# Side-chain substitutions in a minibinder against a Bacillaceae nuclease domain protein

Target sequence: MNFEQIGVINDTVINQLNLTISPTPIFIGKSNIDHMIKEHPEDFNKYGCYLEEIISSPDYVSLHPNNGSIQYIKVFFDEDNEKHVLVAVRATKKGVFFARSLFVMSDLKVKSYTNKGMLKKCVVPKQKTTTE

Starting binder sequence: RRTRLRRRLAGLNDDELLDEVAELIREAPRVPDSEIAAAINALANIFASQEEDESEAAFAARVRRWLDQ

Co-folded model of the target and the binder:
């Protein structure tokens, strides 16, 4: 069984995006993972292991203007290149939130979001792990 | 088993049924070892698979079919 909770939409994100919800779990199911693999297999192969980290300690959040997805964005360095990895979280019609896609944003998309002020800096501190 | 869950959901129309199941899924992390946890996990996987163009009636029928097994 592949259903699990991978995060929480917390008050920091709610306030940053002016959402009208209370804090609520984010889940992921088998069909969500299958979709991520099908749509962006190379991105998922490289960054899928960071799903929980991207949601728990994003560098930015953004609200998708057309479909209401909450977009968690974390910056990684691949050699000398910044990669903005996006995890899209969206509710079912009855308000159950699932992580639905993971992909690397194109440079054009990053520039567009930046110019439009859509990248909201997230102030949630990264949780430290002492295990190496 | 599903008996307690089936009783809780009895008599609900499709909209009410899906509202109640959604609430059970959202609350699942708070009730880790409940007797209905396996049923909630199965229902959550059904919710994860909901298609954007799937009608409420069709989706509710999938939920009811699972509950009646």
């Amino acid at each position: 069984m592949n259903f699990e909770q991978i995060g929480v939409i917390n008050d920091t994100v709610i306030n940053q995006l002016n959402l009208t919800i209370s804090p609520t779990p984010i889940f992921i199911g088998k069909s969500n993972i299958d979709h991520m693999i099908k749509e962006h297999p190379e991105d998922f192969n490289k960054y899928g292991c960071y799903l929980e980290e991207i949601i728990s300690s994003p560098d930015y959040v953004s609200l998708h203007p057309n479909n209401g997805s909450i977009q968690y964005i974390k910056v990684f360095f691949d050699e000398d290149n910044e990669k903005h990895v996006l995890v899209a979280v969206r509710a079912t019609k009855k308000g159950v939130f699932f992580a639905r896609s993971l992909f690397v944003m194109s440079d054009l998309k990053v520039k567009s979001y930046t110019n439009k002020g859509m990248l909201k800096k997230c102030v949630v501190p990264k949780q430290k792990t002492t295990t190496e | 088993r599903r008996t307690r869950l089936r009783r809780r959901l009895a008599g609900l129309n499709d909209d009410e049924l899906l509202d109640e199941v959604a609430e059970l899924i959202r609350e699942a992390p708070r009730v880790p070892d409940s007797e209905i946890a396996a049923a909630i996990n199965a229902l959550a996987n059904i919710f994860a698979s909901q298609e954007e163009d799937e009608s409420e009636a069709a989706f509710a029928a999938r939920v009811r079919r699972w509950l009646d097994q």

The target is a Phage-Barnase-EndoU-ColicinE5/D-RelE like nuclease 3 domain-containing protein from Bacillaceae, possibly just one domain of it. The site includes strand residues F3, Q5, P25, F27, T92, V96 and F98, helical residues K30 to N32, and the loop lysines K93 and K94. The 69-residue binder meets it with helices 2 and 3, the following loop and helix 4. All structures are modeled, and every statement about binding is a computed prediction rather than a measurement.

Substitutions are always in the binder, and each mutant is compared with the running best, initially the starting design.

## E54→Y

Loop residue E54 hydrogen-bonds through its backbone to target K93. The mutant is predicted to bind more weakly. Tyrosine keeps that bond, and binder F47 gains contact with target T92, so the contacts do not explain the decline. Losing a negative charge near the target's lysines may matter.

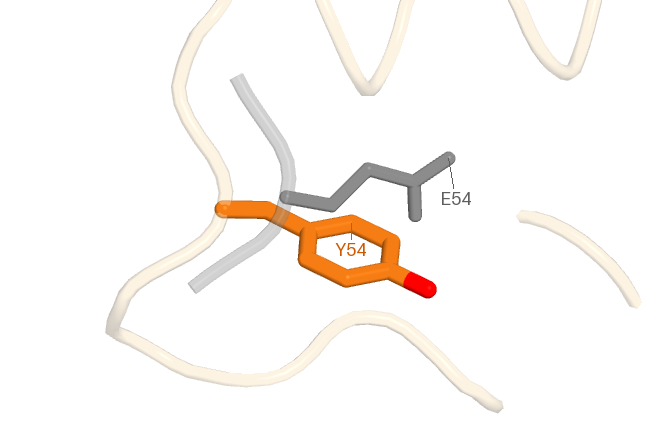
E54→Y, with the old side chain in gray and the new in orange; target residues, blue in these close-ups, are too distant to appear here. Only one of the repeated predictions is pictured each time, with dashes for its possible hydrogen bonds; a bond that most other predictions lack is treated as absent in the text.

## R26→I

R26, in helix 2, hydrogen-bonds to the backbone of target K94 and G95. Isoleucine here is predicted to be strongly deleterious. It rests against target P25 and V96, while binder Q50 picks up contacts with target T92, K93 and R100. These gains apparently cannot replace the arginine's bonds, which a hydrocarbon side chain cannot make.

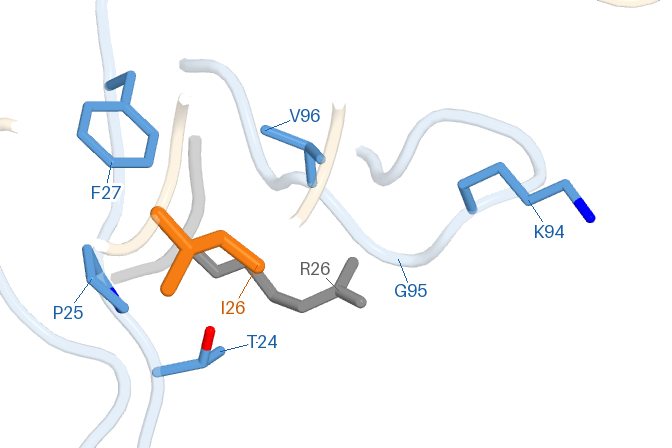
R26→I with target T24, P25, F27, K94, G95 and V96.

## Q50→E

Q50, in the loop after helix 3, only grazes target T92 and K93. This substitution is predicted to be beneficial, and the mutant becomes the running best. E50 packs against both residues and hydrogen-bonds to the K93 backbone, and binder F47 now reaches target T92. Glutamate has nearly the shape of glutamine, so its charge probably helps it settle against this lysine-bearing loop.

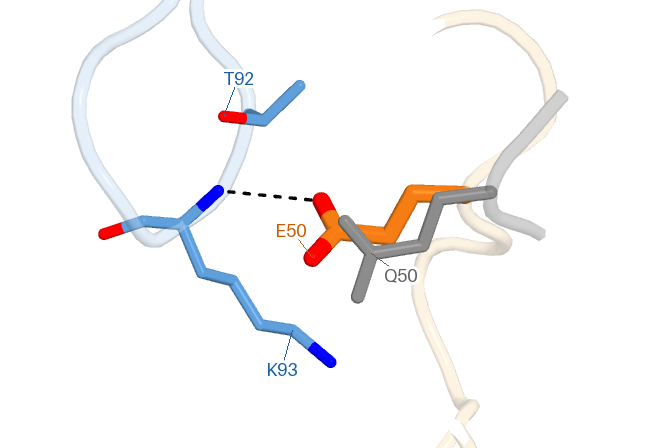
Q50→E with target T92 and K93.

## D15→E, E16→Q and S49→D

In helix 2, D15 makes a salt bridge and a backbone hydrogen bond with target K94, while E16 has no stable partner. S49, in helix 3, brushes target S31. Together, the substitutions are predicted to weaken binding greatly. E15 retains only a faint contact with K94, Q16 remains unengaged, and D49 packs against S31. The lost bonds are a possible cause, but no substitution is isolated.

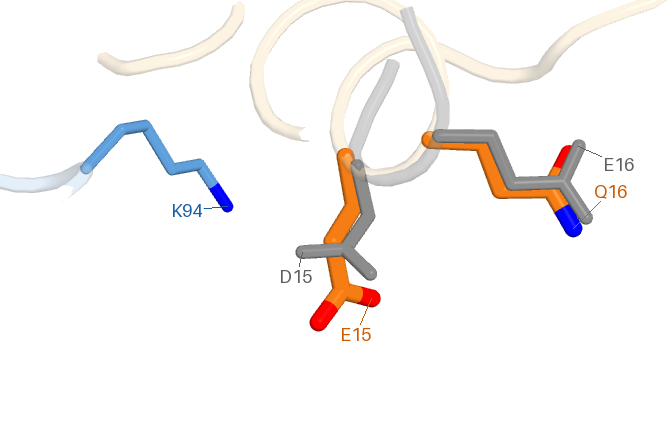
D15→E and E16→Q with target K94.

## A22→E

A22, in helix 2, lies in light contact with target K94 and V96. The mutant is predicted to bind far more weakly, and its model settles on no reliable arrangement. Although a lysine is nearby, there is probably too little room for glutamate, whose charge would also suit the valine poorly.

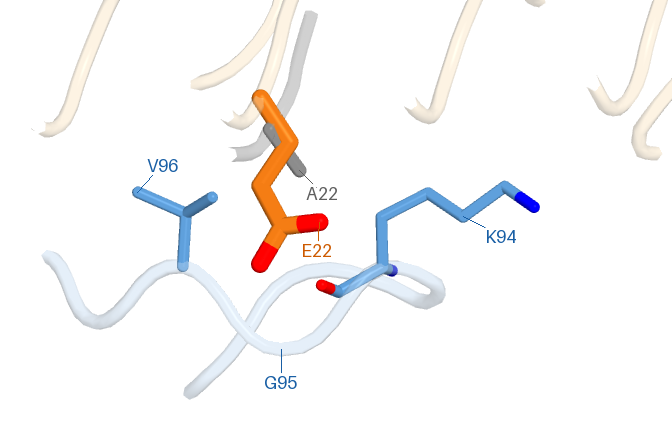
A22→E with target K94, G95 and V96.

## D15→E, N41→Q and A44→G

D15 is bonded to target K94. In helix 3, N41 skims target F3 and A44 packs against it. The combination is predicted to bind more tightly, and all three substitutions carry forward. Q41 packs against F3 and hydrogen-bonds to its backbone, whereas G44 only lightly touches target F3 and F98, and E15 barely reaches K94. Glutamine's extra length is a plausible source of the gain, though the credit cannot be divided. Evidently D15→E can be accommodated in this setting.

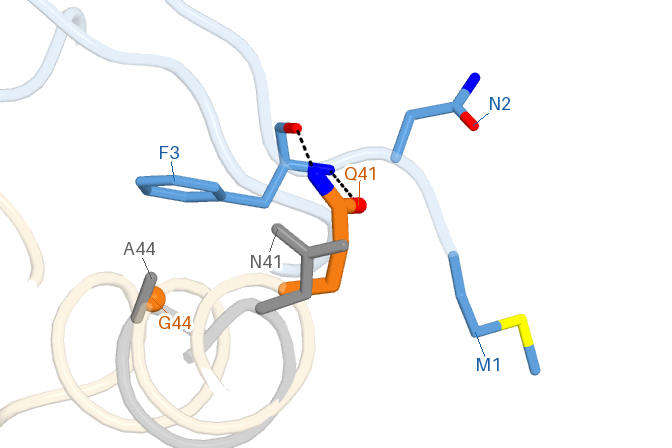
N41→Q and A44→G with target M1, N2 and F3.

## E54→K

E54 still bonds through its backbone to target K93. Reversing its charge is predicted to be severely deleterious, and no dependable complex emerges. Repulsion from target K93 and K94 would fit the pattern here: uncharged tyrosine costs something, and lysine costs more.

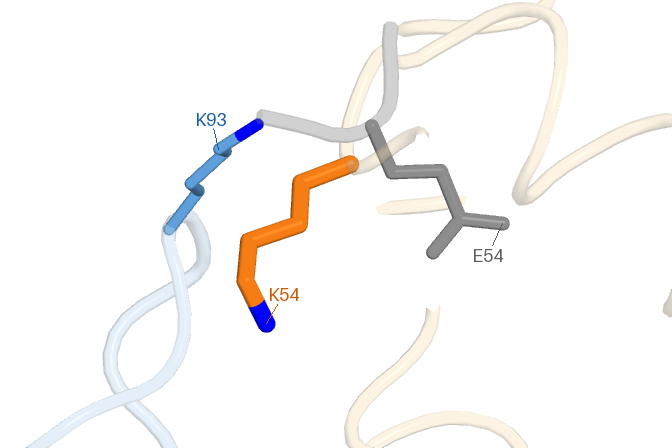
E54→K, overlaid on the running best's pose, with target K93.

## D19→S and E27→Q

Both positions are in helix 2. D19 packs against target K94 and forms a salt bridge with it, while binder E27 has no lasting target contact. The pair is predicted to be beneficial and joins the running best. S19 hardly touches K94 and Q27 stays free, but binder E15 now bridges to K94 and A22 packs against it. The lysine may simply change acidic partners, although either substitution could account for the gain.

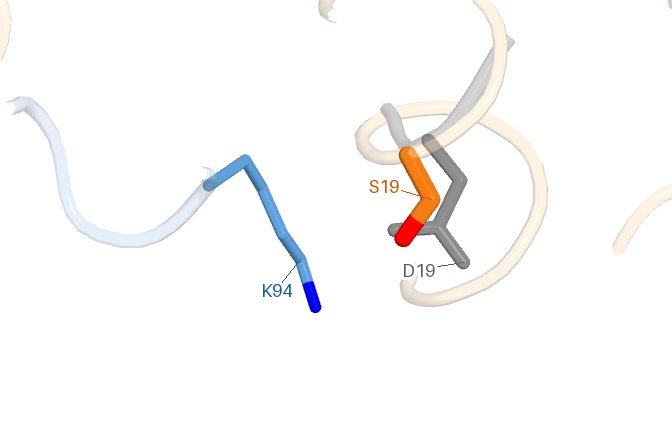
D19→S with target K94.

## S49→D

S49 now hydrogen-bonds through its backbone to target S31. Weaker binding is predicted for this mutant. D49 keeps the bond and adds packing against S31, but binder F47 loses target T92. The aspartate may shift the end of helix 3 enough to offset its added contact.

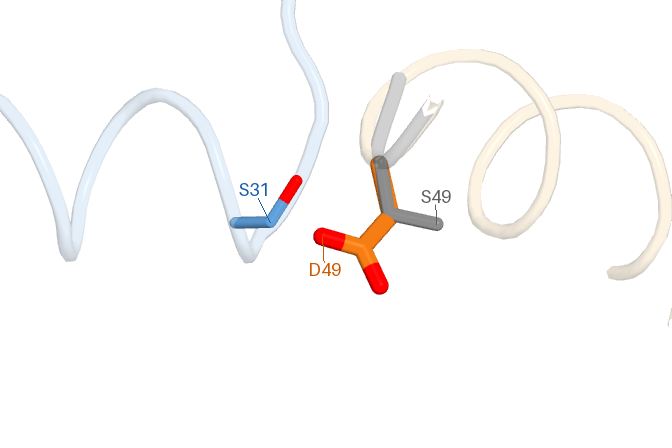
S49→D with target S31.

## R26→Q

R26 holds the backbone of target K94 and G95. Glutamine is predicted to be deleterious. It keeps a bond to G95, adds one to target T24 and packs against target V96, but the K94 bond disappears. Binder A22 and F47 also lose their packing on target K94 and T92, respectively. Since glutamine costs less than isoleucine did, albeit in a different background, hydrogen bonding likely matters here, with arginine's reach serving best.

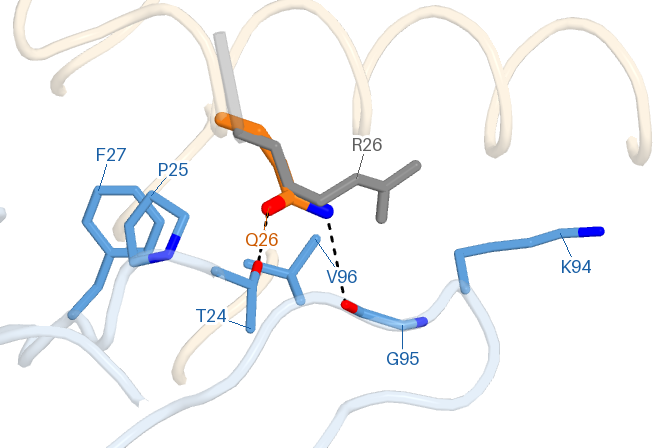
R26→Q with target T24, P25, F27, K94, G95 and V96.

## N45→Q

N45, in helix 3, packs against target F3 and hydrogen-bonds to the backbone of target K30. The substitution is predicted to be neutral and is not kept. Q45 preserves both contacts and adds a bond to the backbone of target M1. Either amide seems adequate, and a bond to a potentially mobile chain end may be worth little.

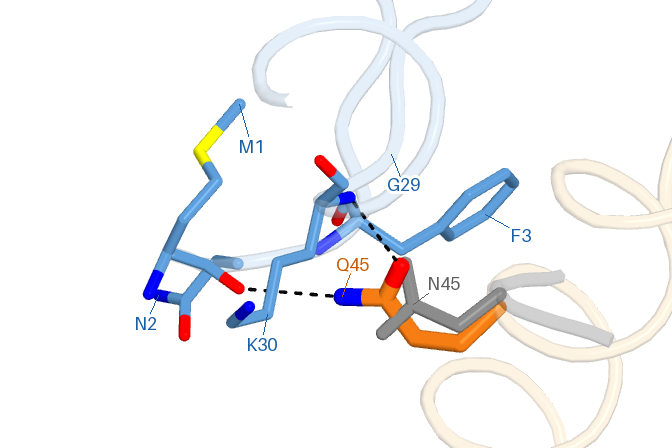
N45→Q with target M1, N2, F3, G29 and K30.

## L18→V, S19→D and A48→R

In helix 2, L18 packs against target K94 and S19 grazes it. A48, in helix 3, sits against target F98, with backbone bonds to target S31 and N32. Predicted binding falls sharply, leaving no trustworthy pose. Arginine may be too bulky for the close approach at position 48, and valine may cover K94 less well, but these effects cannot be separated.

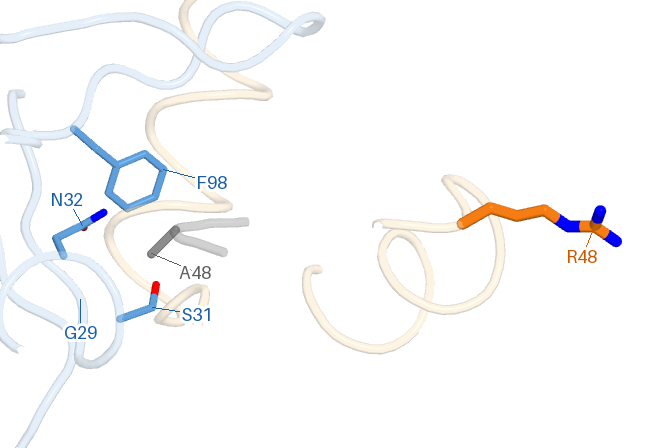
A48→R, overlaid on the running best's pose, with target G29, S31, N32 and F98.

## N13→S

N13, in the loop before helix 2, makes no persistent target contact. The mutant is predicted to bind more weakly. S13 makes none either, so the interface contacts offer no explanation, and the effect may lie within the binder.

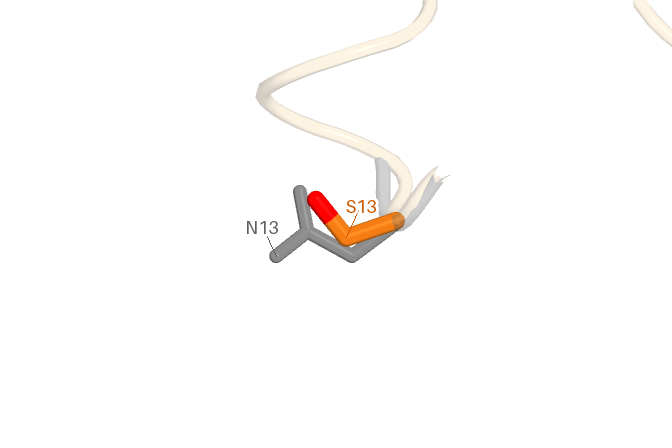
N13→S, with no target residue near enough to be drawn.

## S19→D, P29→A and S34→P

S19 lightly touches target K94, P29 in helix 2 packs against target Q5, P25 and F27, and loop residue S34 has no steady contact. The set is predicted to be neutral, so the running best stands. D19 regains its packing and salt bridge with K94, while binder E15 and A22 lose hold of that lysine and F47 leaves target T92. Neither A29 nor P34 engages the target. Positions 15 and 19 again look like alternative partners for K94, and gains may be masking losses.

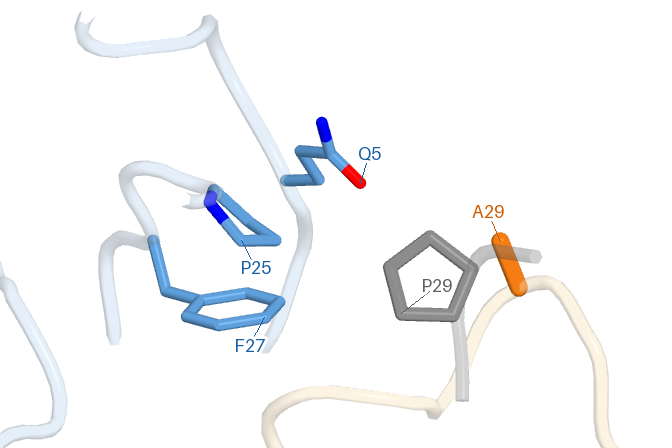
P29→A with target Q5, P25 and F27.

## E15→Y and E50→T

E15 forms a salt bridge with target K94, and E50 packs against target T92 and K93 while bonding to the K93 backbone. This pair is predicted to be deleterious. Y15 merely packs against K94, and T50 keeps only T92. Elsewhere, binder I40 reaches target F3, F47 loses T92, and a backbone bond to K93 passes from binder E52 to E51. Removing two acids from around the lysines is a likely cause, though their shares are unknown.

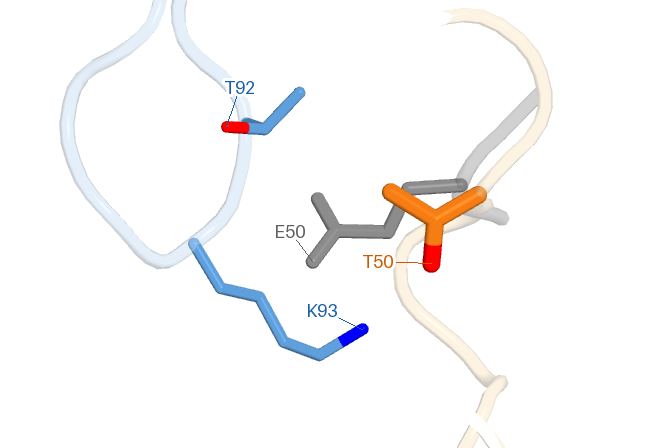
E50→T with target T92 and K93.

## N45→Q and S49→D

N45 contacts target F3 and K30, and the S49 backbone bonds to target S31. The double mutant is predicted to be neutral and is set aside. Q45 again adds a bond to target M1, while D49 trades the backbone bond for packing against S31. Because S49→D alone is predicted to be deleterious, Q45 appears to compensate for it.

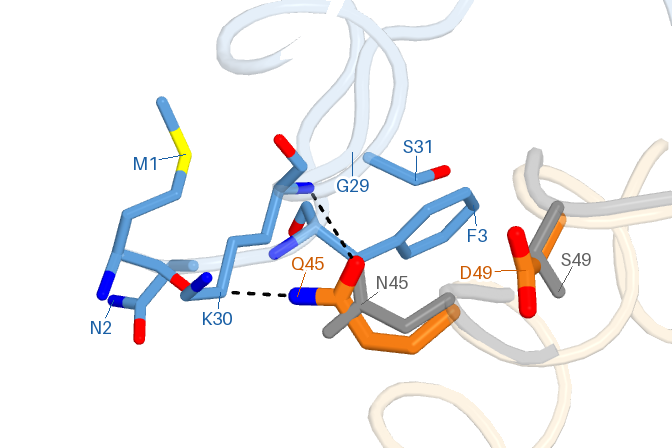
N45→Q and S49→D with target M1, N2, F3, G29, K30 and S31.

## E15→P and E54→D

E15 pairs with target K94, and the E54 backbone bonds to target K93. Much weaker binding is predicted, with no well-defined complex. Proline removes an acid and may distort helix 2, while aspartate keeps the charge on a shorter side chain. Either could contribute, so whether position 54 tolerates aspartate remains open.

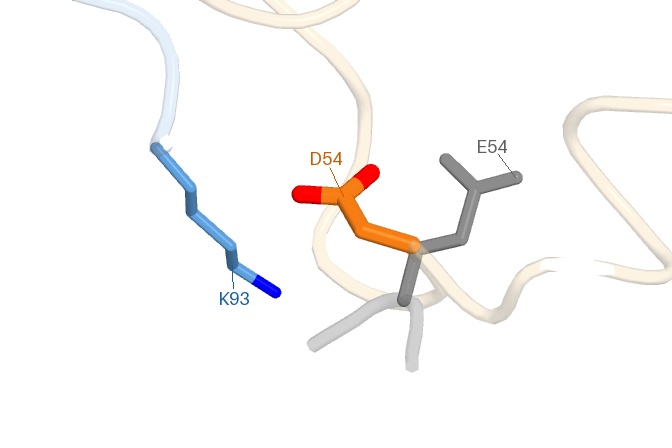
E54→D, overlaid on the running best's pose, with target K93.

## E15→R and E56→K

E15 and E56, the latter in helix 4, both form salt bridges with target K94. The two reversals are predicted to be strongly deleterious. R15 has no stable contact, K56 scarcely meets K94, and binder F47 moves from target T92 to K94. Surrounding the lysine with positive charges probably turns attraction into repulsion.

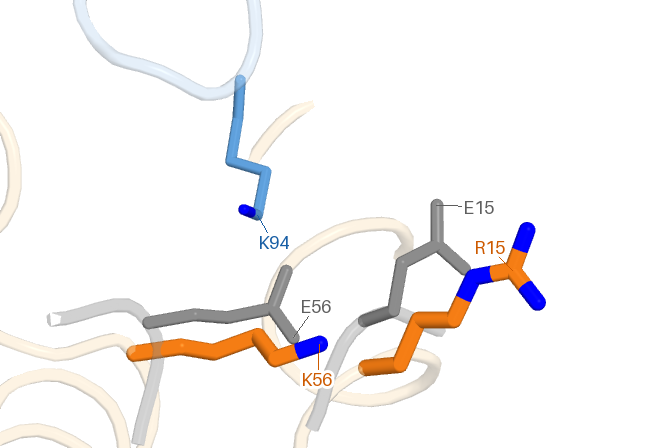
E56→K and E15→R with target K94.

## L18→D and E50→S

L18 packs against target K94, and E50 engages target T92 and K93. The mutant is predicted to bind far more weakly, and its placement on the target is unresolved. Aspartate cannot reproduce leucine's nonpolar packing, and serine lacks glutamate's reach and charge. Either loss, or both, could be responsible.

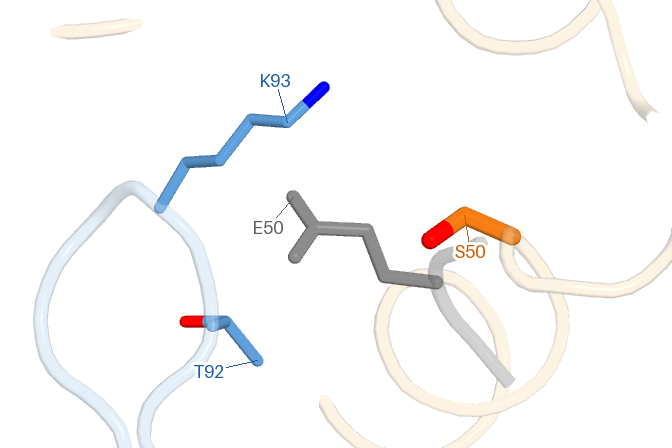
E50→S, overlaid on the running best's pose, with target T92 and K93.

## The best design and what the target favors

The best design overall carries D15→E, D19→S, E27→Q, N41→Q, A44→G and Q50→E. It is predicted to bind far more tightly than the starting design, and its interface is modeled with confidence.

Final binder sequence: RRTRLRRRLAGLNDEELLSEVAELIRQAPRVPDSEIAAAIQALGNIFASEEEDESEAAFAARVRRWLDQ

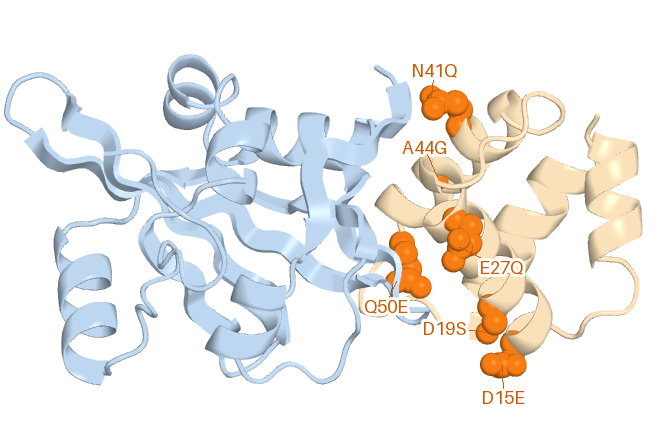
The final complex, with the target in pale blue, the binder in pale orange and side chains that differ from the start as orange spheres.

The predictions favor a binder that surrounds the target's K93–K94 loop with acids, packing and backbone hydrogen bonds. Binder E15 and E56 form salt bridges with K94, L18 and a small A22 pack against it, and R26 bonds to the backbone of K94 and G95. Beside target K93, glutamate is preferred at binder positions 50 and 54. The evidence is clearest for A22, R26, E50 and E54, each tested by single substitutions.

On the target's strands, the models place nonpolar binder residues: I25 against F3 and F27, P29 against Q5, P25 and F27, and F47 against T92, V96 and F98. Of these, only P29 is varied, and its loss is tolerated alongside other substitutions. Amides at binder positions 41 and 45 combine packing on target F3 with bonds to the target backbone, and small residues at 48 and 49 bring helix 3 close to target S31.

The predictions argue against positive charges at binder positions 15, 54 and 56, replacing R26, and putting glutamate at 22. Mutants that replace L18, enlarge A48 or shorten E50 also fare poorly, though those changes come only in combinations. Extra acids or extra contacts are no guarantee of tighter predicted binding, as S49→D and N45→Q show.